# Minibinder variants against a GNAT family N-acetyltransferase

The target is a GNAT family N-acetyltransferase from Actinomycetes.

Target sequence: MTTTTRSEDRNRDEGDNGKENSDDGYEIDTDPGRLDIDLVHHWLSTDAFWALGRSRDTVERSIGGSLNFGVYGPDGGQVAYARVVTDRATFAWLCDVYVAPAHRGRGLGARLASAVRDHLAPYELKRTMLATVDAHELYAKVGFVPVPDPELLMILSRER

Starting minibinder, 64 residues: QKLSKAIKKELKKRLKPIARKLYKKYKKKGKSDKAFTSSVMAIGVASELDDSDIEEVIEEVINE

The two are predicted to dock like this:
């Protein structure tokens, strides 16, 4: 259950494999103590259509149960987020990919997805999965391909 | 945790412009209304809105 606002600067997306810091001043870090939880909650609950209305408690619990990636700009402020649900042994689900609007168009979505891929590589997971409505080209650059038979994926929905 | 009617109404108001933008992208790519609906419903699994609330917004956007 992953969606990102698609970057329209497709040619700048170099997929820096797992670098936490680069010459443009952006840094990617998996330390959950560095996350701006207020900001992540604001982004997801108010601007990420897949997570509209998500409570602060739900965001905190999801962070606690996941591997988290923050992107930090030159001033140290958080500018993007991604969350990976994984047992670190068999598979992973990449979700909640969000880039702050002021920082879009700079390839950060693809850099973040590449960092996720590279961070997970030592675990030798069988599969990493995600869902997207409009970022297929971004994730294809990272190595994701469509599921060959979408009917294999089933949903159990509950009213909340 | 159930959402109040007032909160649901506000969330639908926020969803509608986002859905409109996505729908325009789907139409530009030549994708069907059914494909749009299926994609939004599948991605919206993590949304705090019920499926019926999301479907209502989708239908409104398609019929504008």
């Amino acid at each position: 259950m992953t969606t990102t606002t698609r970057s329209e600067d497709r040619n700048r997306d170099e997929g820096d494999n797992g670098k936490e810091n680069s010459d443009d001043g952006y840094e990617i870090d998996t330390d959950p103590g560095r996350l701006d939880i207020d900001l992540v909650h604001h982004w997801l609950s108010t601007d990420a259509f897949w997570a509209l209305g998500r409570s602060r408690d739900t965001v905190e619990r999801s962070i606690g149960g996941s591997l988290n990636f923050g992107v930090y700009g030159p001033d140290g402020g958080q500018v993007a987020y991604a969350r990976v649900v994984t047992d670190r042994a068999t598979f992973a689900w990449l979700c909640d990919v969000y880039v702050a609007p002021a920082h879009r168009g700079r390839g950060l979505g693809a850099r973040l997805a590449s960092a996720v891929r590279d961070h997970l590589a030592p675990y030798e997971l069988k599969r990493t999965m995600l869902a997207t409505v409009d970022a297929h080209e971004l994730y294809a650059k990272v190595g994701f391909v469509p599921v060959p038979d979408p009917e294999l994926l089933m949903i159990l929905s509950r009213e909340r | 945790q159930k959402l109040s009617k007032a909160i649901k109404k506000e969330l639908k108001k926020r969803l509608k412009p986002i859905a409109r933008k996505l729908y325009k992208k789907y139409k530009k790519k030549g994708k069907s209304d059914k494909a749009f609906t299926s994609s939004v419903m599948a991605i919206g699994v993590a949304s705090e809105l019920d499926d019926s609330d999301i479907e209502e917004v989708i239908e409104e956007v398609i019929n504008e």

The site lies largely in the target's loops. Phe49, Trp50, Leu52, Val133 and Ile155 offer nonpolar surface, as does Pro150 in a helix, while Asp47, Arg54, Glu151 and Arg160 supply charge.

All structures and binding outcomes here come from computation, and none is measured. Each design is made from, and compared with, the best one so far, called the parent sequence.

## Design 1: S47V

With S47V, predicted binding is reduced. Binder Ser47 sits in the loop after helix 2, resting against target Trp50 and sharing a backbone-to-backbone hydrogen bond with it. The valine variant cannot be placed reliably. A β-branched side chain may disfavor the loop shape that this pairing needs.

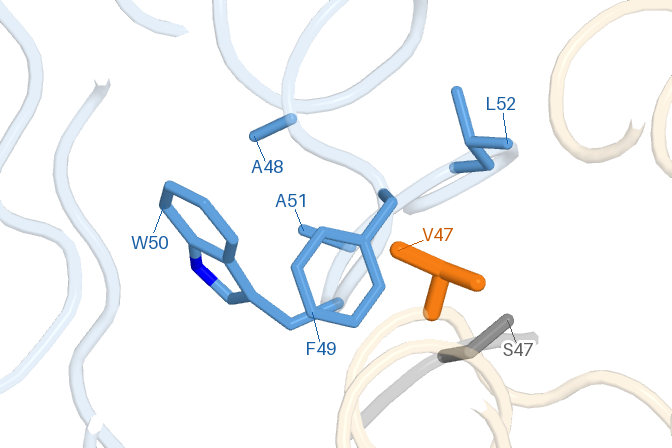
S47V overlaid on the parent pose near target Phe49, Trp50 and Leu52, with the old side chain gray, the new one orange and target residues blue. In every panel, a dashed line is a polar contact in that particular model; the discussion ignores those that don't recur across predictions.

## Design 2: S47Y

S47Y also reduces predicted binding. Tyrosine keeps a hydroxyl but adds a large ring, and no dependable arrangement replaces serine's contact with target Trp50. Taken with valine, this suggests that the position suits a small residue.

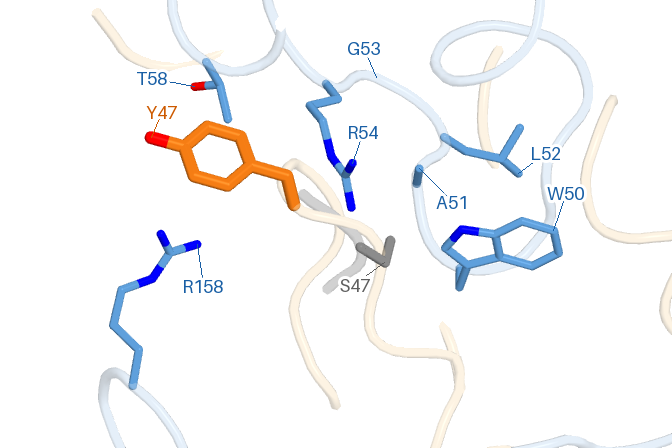
S47Y beside target Trp50, Arg54 and Thr58.

## Design 3: G44P

Predicted binding is reduced by G44P. Binder Gly44, at the end of helix 2, has no persistent target contact, and the proline variant's placement is uncertain. Proline restricts the backbone and lacks an amide hydrogen, so it may distort the turn into the binding loop.

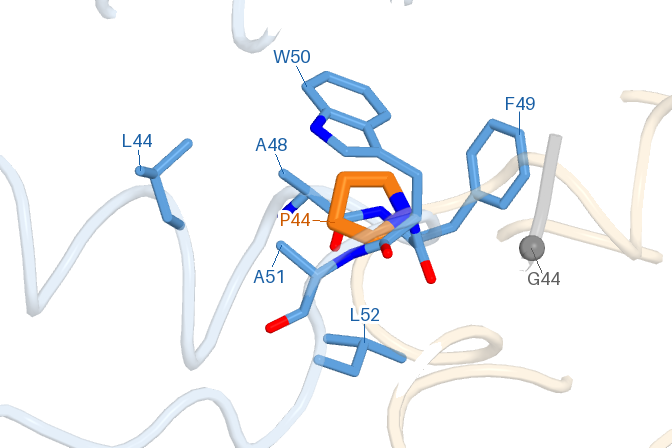
G44P overlaid on the parent pose near target Ala48, Phe49 and Trp50.

## Design 4: S47V and E48D

Together, S47V and E48D reduce predicted binding. In the parent's loop, Ser47 pairs with target Trp50, while Glu48 lies along target Leu52, Gly53 and Arg54 and forms a salt bridge to Arg160. The variant finds no convincing fit. Aspartate keeps the charge with less reach, but S47V is unfavorable alone, so the effect of E48D is unresolved.

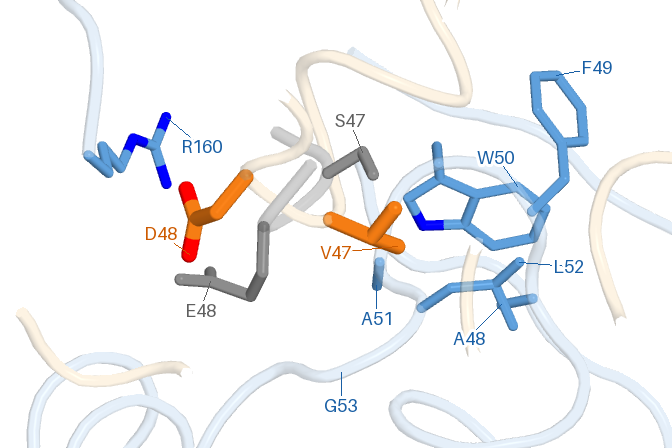
S47V and E48D overlaid on the parent pose near target Trp50, Leu52 and Arg160.

## Design 5: Q1Y and R14L

For Q1Y with R14L, predicted binding is reduced. The binder's terminal Gln1 only grazes target Arg160, whereas Arg14 in helix 1 hydrogen-bonds to the backbone of target Thr46. Leucine's side chain cannot make that bond. This is a plausible cost, although the variant's position is poorly defined and neither mutation is isolated.

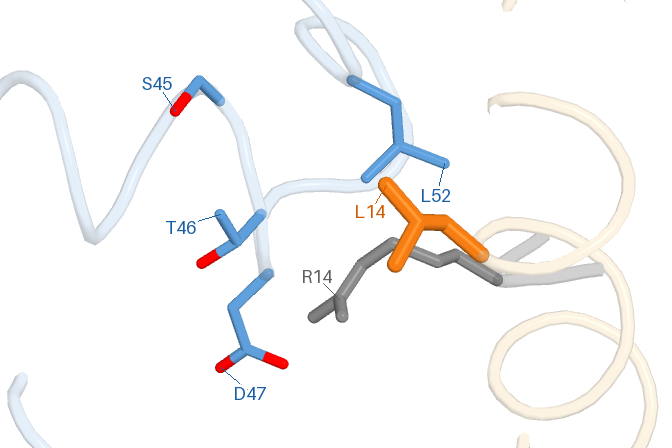
R14L near target Thr46, Asp47 and Leu52.

## Design 6: L11E, G44F and D51S

The combination of L11E, G44F and D51S improves predicted binding. In helix 1, binder Glu11 keeps leucine's contact with target Leu52 and adds a salt bridge to Arg160. Binder Phe44 reaches target Thr2, Phe49 and Val133, where glycine has no lasting partner. In helix 3, Ser51 retains aspartate's hydrogen bond to target Ser157 and adds a backbone hydrogen bond to Glu159.

The binder's loop also gains contacts, from Glu48 and Asp50 to target Arg160 and from Leu49 to target Trp50. No single mutation can take the credit, and all three enter the parent sequence.

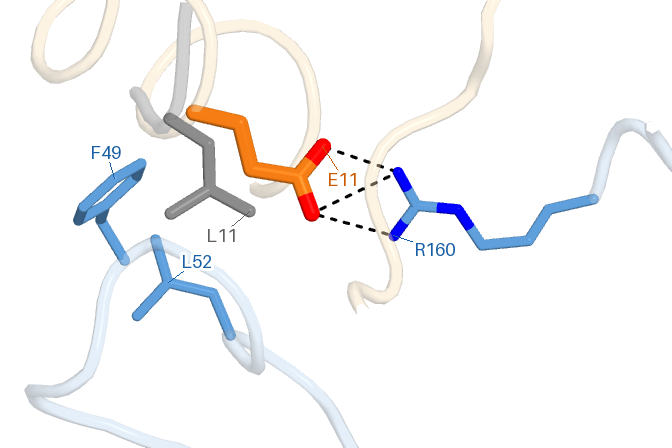
L11E near target Phe49, Leu52 and Arg160, with the previous binder overlaid on the new pose.

## Design 7: E11M and A35Y

Predicted binding is improved with E11M and A35Y. Binder Met11 gives up the salt bridge to target Arg160 but still meets Leu52, a natural partner for a flexible nonpolar chain. In helix 2, Ala35 only brushes target Glu151, whereas Tyr35 lies against Pro150. Aromatic rings often pack well on proline.

Elsewhere, binder Leu3 and Lys34 pick up target Gly53 and Glu151, while binder Leu22 and Leu49 lose Val133 and Trp50, respectively. The two mutations' effects cannot be separated, and both are carried forward.

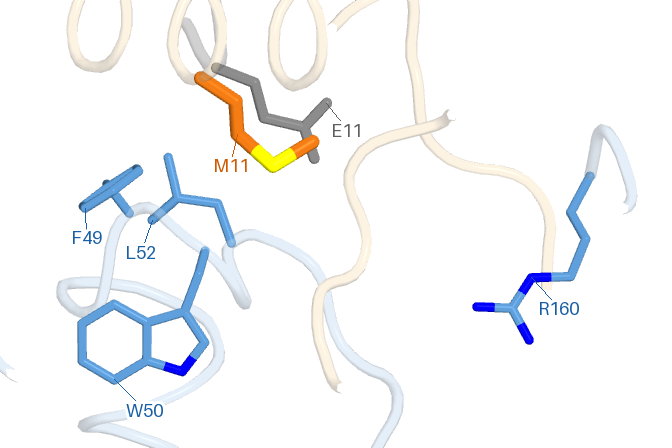
E11M beside target Phe49, Leu52 and Arg160.

## Design 8: I43Q

I43Q greatly reduces predicted binding. Binder Ile43 in helix 2 nestles against target Ala131, Thr132 and Val133, and with glutamine the model gives no trustworthy complex. A polar amide probably pays to shed water here without finding hydrogen bonds in return.

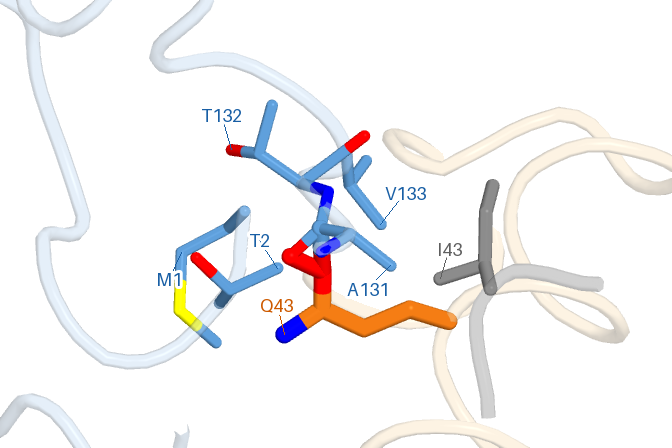
I43Q facing target Ala131, Thr132 and Val133.

## Design 9: Y35F, S47V and E64A

With Y35F, S47V and E64A, predicted binding is sharply reduced. The binder loses the hydroxyl of the ring on target Pro150, the serine bonded to target Trp50, and a terminal glutamate with no stable partner. No clear binding geometry emerges. Design 1 makes S47V a likely contributor, though the others may add to the loss.

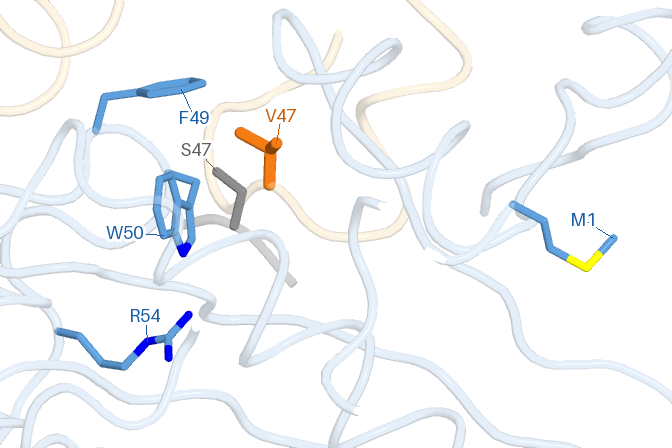
S47V near target Phe49, Trp50 and Arg54.

## Design 10: E10D, K34R and A42I

Predicted binding is greatly reduced by E10D, K34R and A42I. In helix 1, the shorter Asp10 loses glutamate's contact with target Leu52. In helix 2, Arg34 forms a salt bridge to target Glu151, which lysine rests against, and Ile42 adds target Pro150 to alanine's contact with Leu153.

Meanwhile, binder Ile7 leaves target Leu52, and Arg14 loses both target Phe49 and its bond to the Asp47 backbone. Losses along helix 1 may outweigh gains on helix 2, but the responsible mutation is unknown.

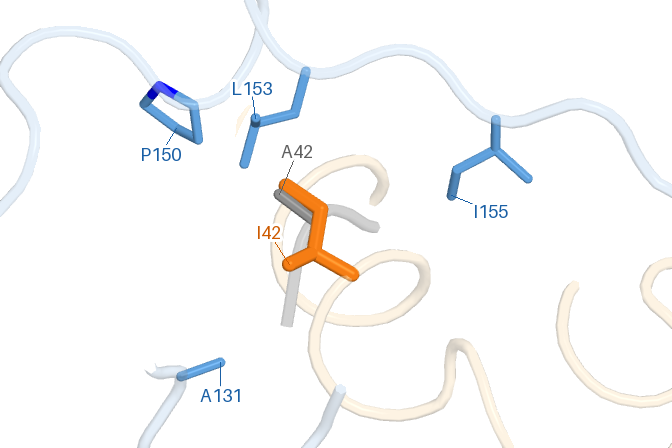
A42I near target Pro150, Leu153 and Ile155.

## Design 11: I18L

I18L improves predicted binding. Binder Leu18 in helix 1 keeps isoleucine's contacts with target Phe49 and Val133 and extends to Asp134. Leucine branches farther from the backbone and favors helices more, either of which could help. The mutation joins the parent sequence.

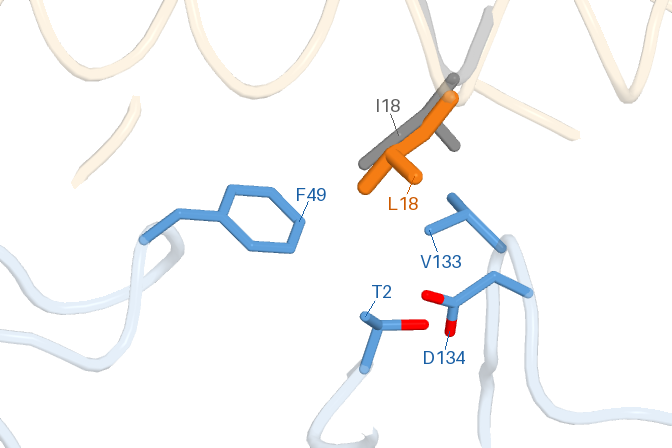
I18L beside target Phe49, Val133 and Asp134.

## Design 12: I7K

I7K leaves predicted binding much reduced. Binder Ile7 in helix 1 covers target Leu52 and Gly53, while lysine touches only Gly53. Nonpolar cover for Leu52 appears to matter, and a charged side chain seems a poor substitute here.

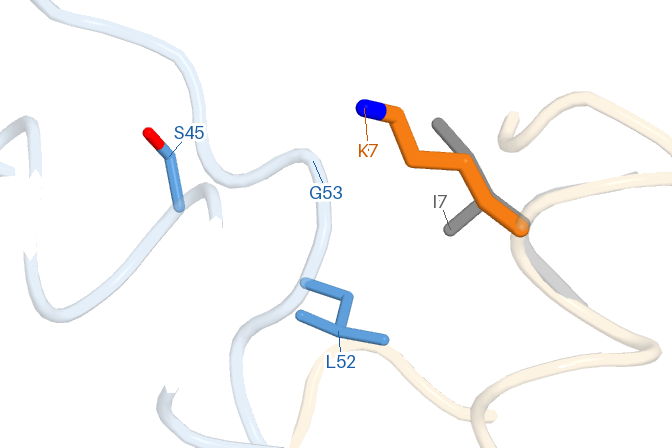
I7K near target Leu52 and Gly53.

## Design 13: A46V

With A46V, predicted binding is reduced. This binder loop residue keeps its backbone hydrogen bond to target Arg54 and its contact with Cys95. Valine also touches target Met1, and binder Arg14 gains target Leu52. These contacts do not explain the result, though β-branching may strain the loop.

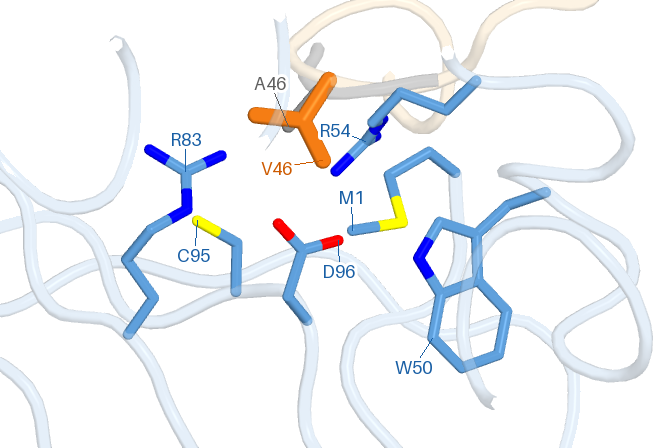
A46V among target Met1, Arg54 and Cys95.

## Design 14: M11V, A42F and D50E

Combining M11V, A42F and D50E strongly reduces predicted binding. Binder Val11 still meets target Leu52, and Phe42 reaches target Ile155 as well as Leu153. Binder Glu50 loses aspartate's faint contact with target Arg160.

In the binder's loop, Ala46 leaves target Cys95, Ser47 no longer packs against Trp50, and Glu48 loses its backbone pairing with Trp50. The bulky Phe42 might displace the loop, but this design does not isolate it.

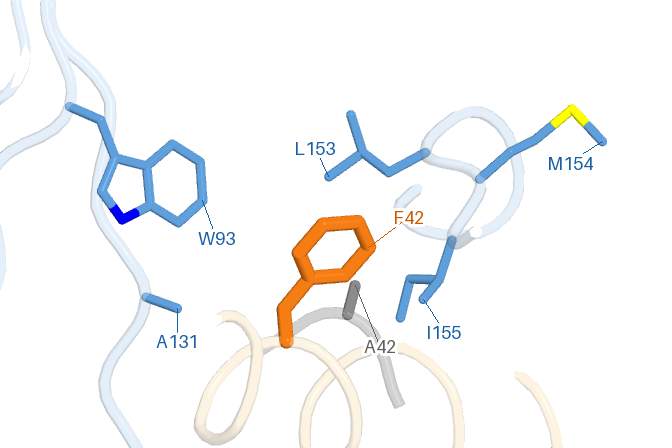
A42F near target Trp93, Leu153 and Ile155.

## Design 15: R14E

Predicted binding is reduced by R14E. Binder Arg14 forms a salt bridge with target Asp47, hydrogen-bonds to its backbone and leans on Phe49. Glutamate keeps Phe49 but pairs with target Arg6 instead, which apparently does not compensate. As with leucine in design 5, the side chain has neither a positive charge nor a hydrogen bond donor.

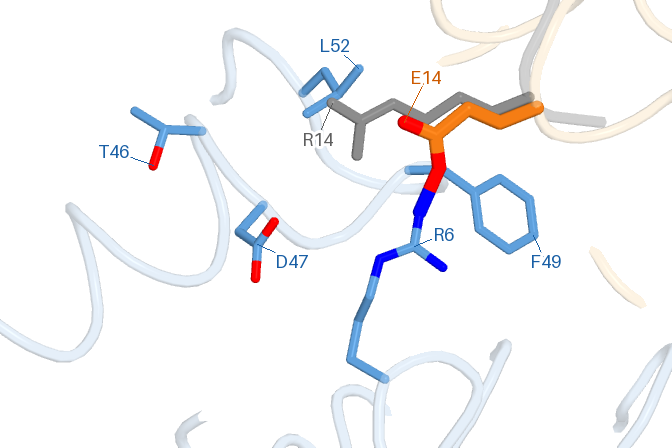
R14E near target Arg6, Asp47 and Phe49.

## Design 16: F44G

F44G, a return to the starting residue, improves predicted binding and is kept. Binder Phe44 touches target Phe49, while glycine makes no lasting contact. Binder Leu49 now meets target Phe49 and Arg14 gains Leu52, although the Lys34 salt bridge to target Glu151 and some packing by binder Ala42 and Ser47 disappear.

The contacts give no clear explanation, but glycine may let helix 2 turn more easily into the loop. Design 6 may therefore owe its gain to its other mutations.

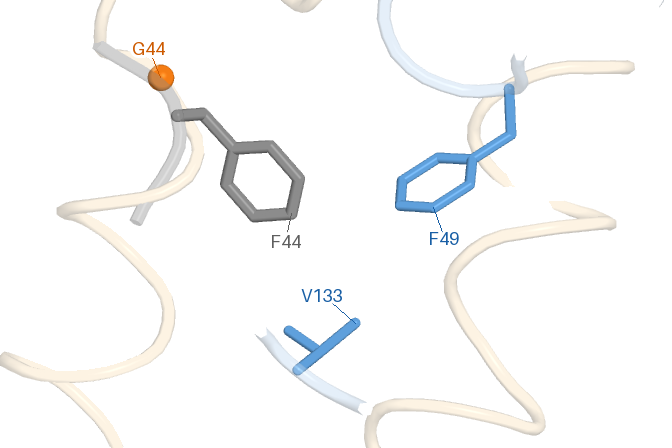
F44G beside target Phe49 and Val133.

## The resulting binder

Design 16 is the best overall, with predicted binding greatly improved over the start. It differs by L11M, I18L, A35Y and D51S.

Final sequence: QKLSKAIKKEMKKRLKPLARKLYKKYKKKGKSDKYFTSSVMAIGVASELDSSDIEEVIEEVINE

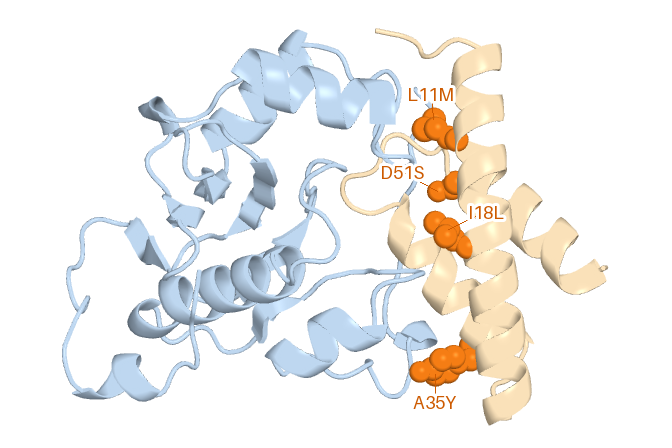
The final complex, with the target pale blue, the binder pale orange and side chains that differ from the start as orange spheres.

## What the target wants

The predictions favor a nonpolar face on binder helix 1, with Ile7 and Met11 against target Leu52, and Leu15 and Leu18 against target Phe49 and Val133. Beside them, Arg14 supplies positive charge and a hydrogen bond for target Asp47. Helix 2 is best served by hydrophobic Ile43 against target Ala131 to Val133. Binder Tyr35 on target Pro150 and Ser51 on target Ser157 also fit, though, like Met11, they enter only with other mutations.

Around the binder's loop, the predictions prefer glycine at 44 and small residues at 46 and 47. In this arrangement, Glu48 pairs with the target's Trp50 backbone and forms salt bridges to Arg54 and Arg160.

They disfavor lysine at binder position 7, glutamine at 43, charge reversal at 14, proline or phenylalanine at 44, and added bulk at 46 or 47. Larger residues at 42 are suspect, although tested only in combination. Extra contacts do not appear worth loosening the hold of helix 1 or the loop.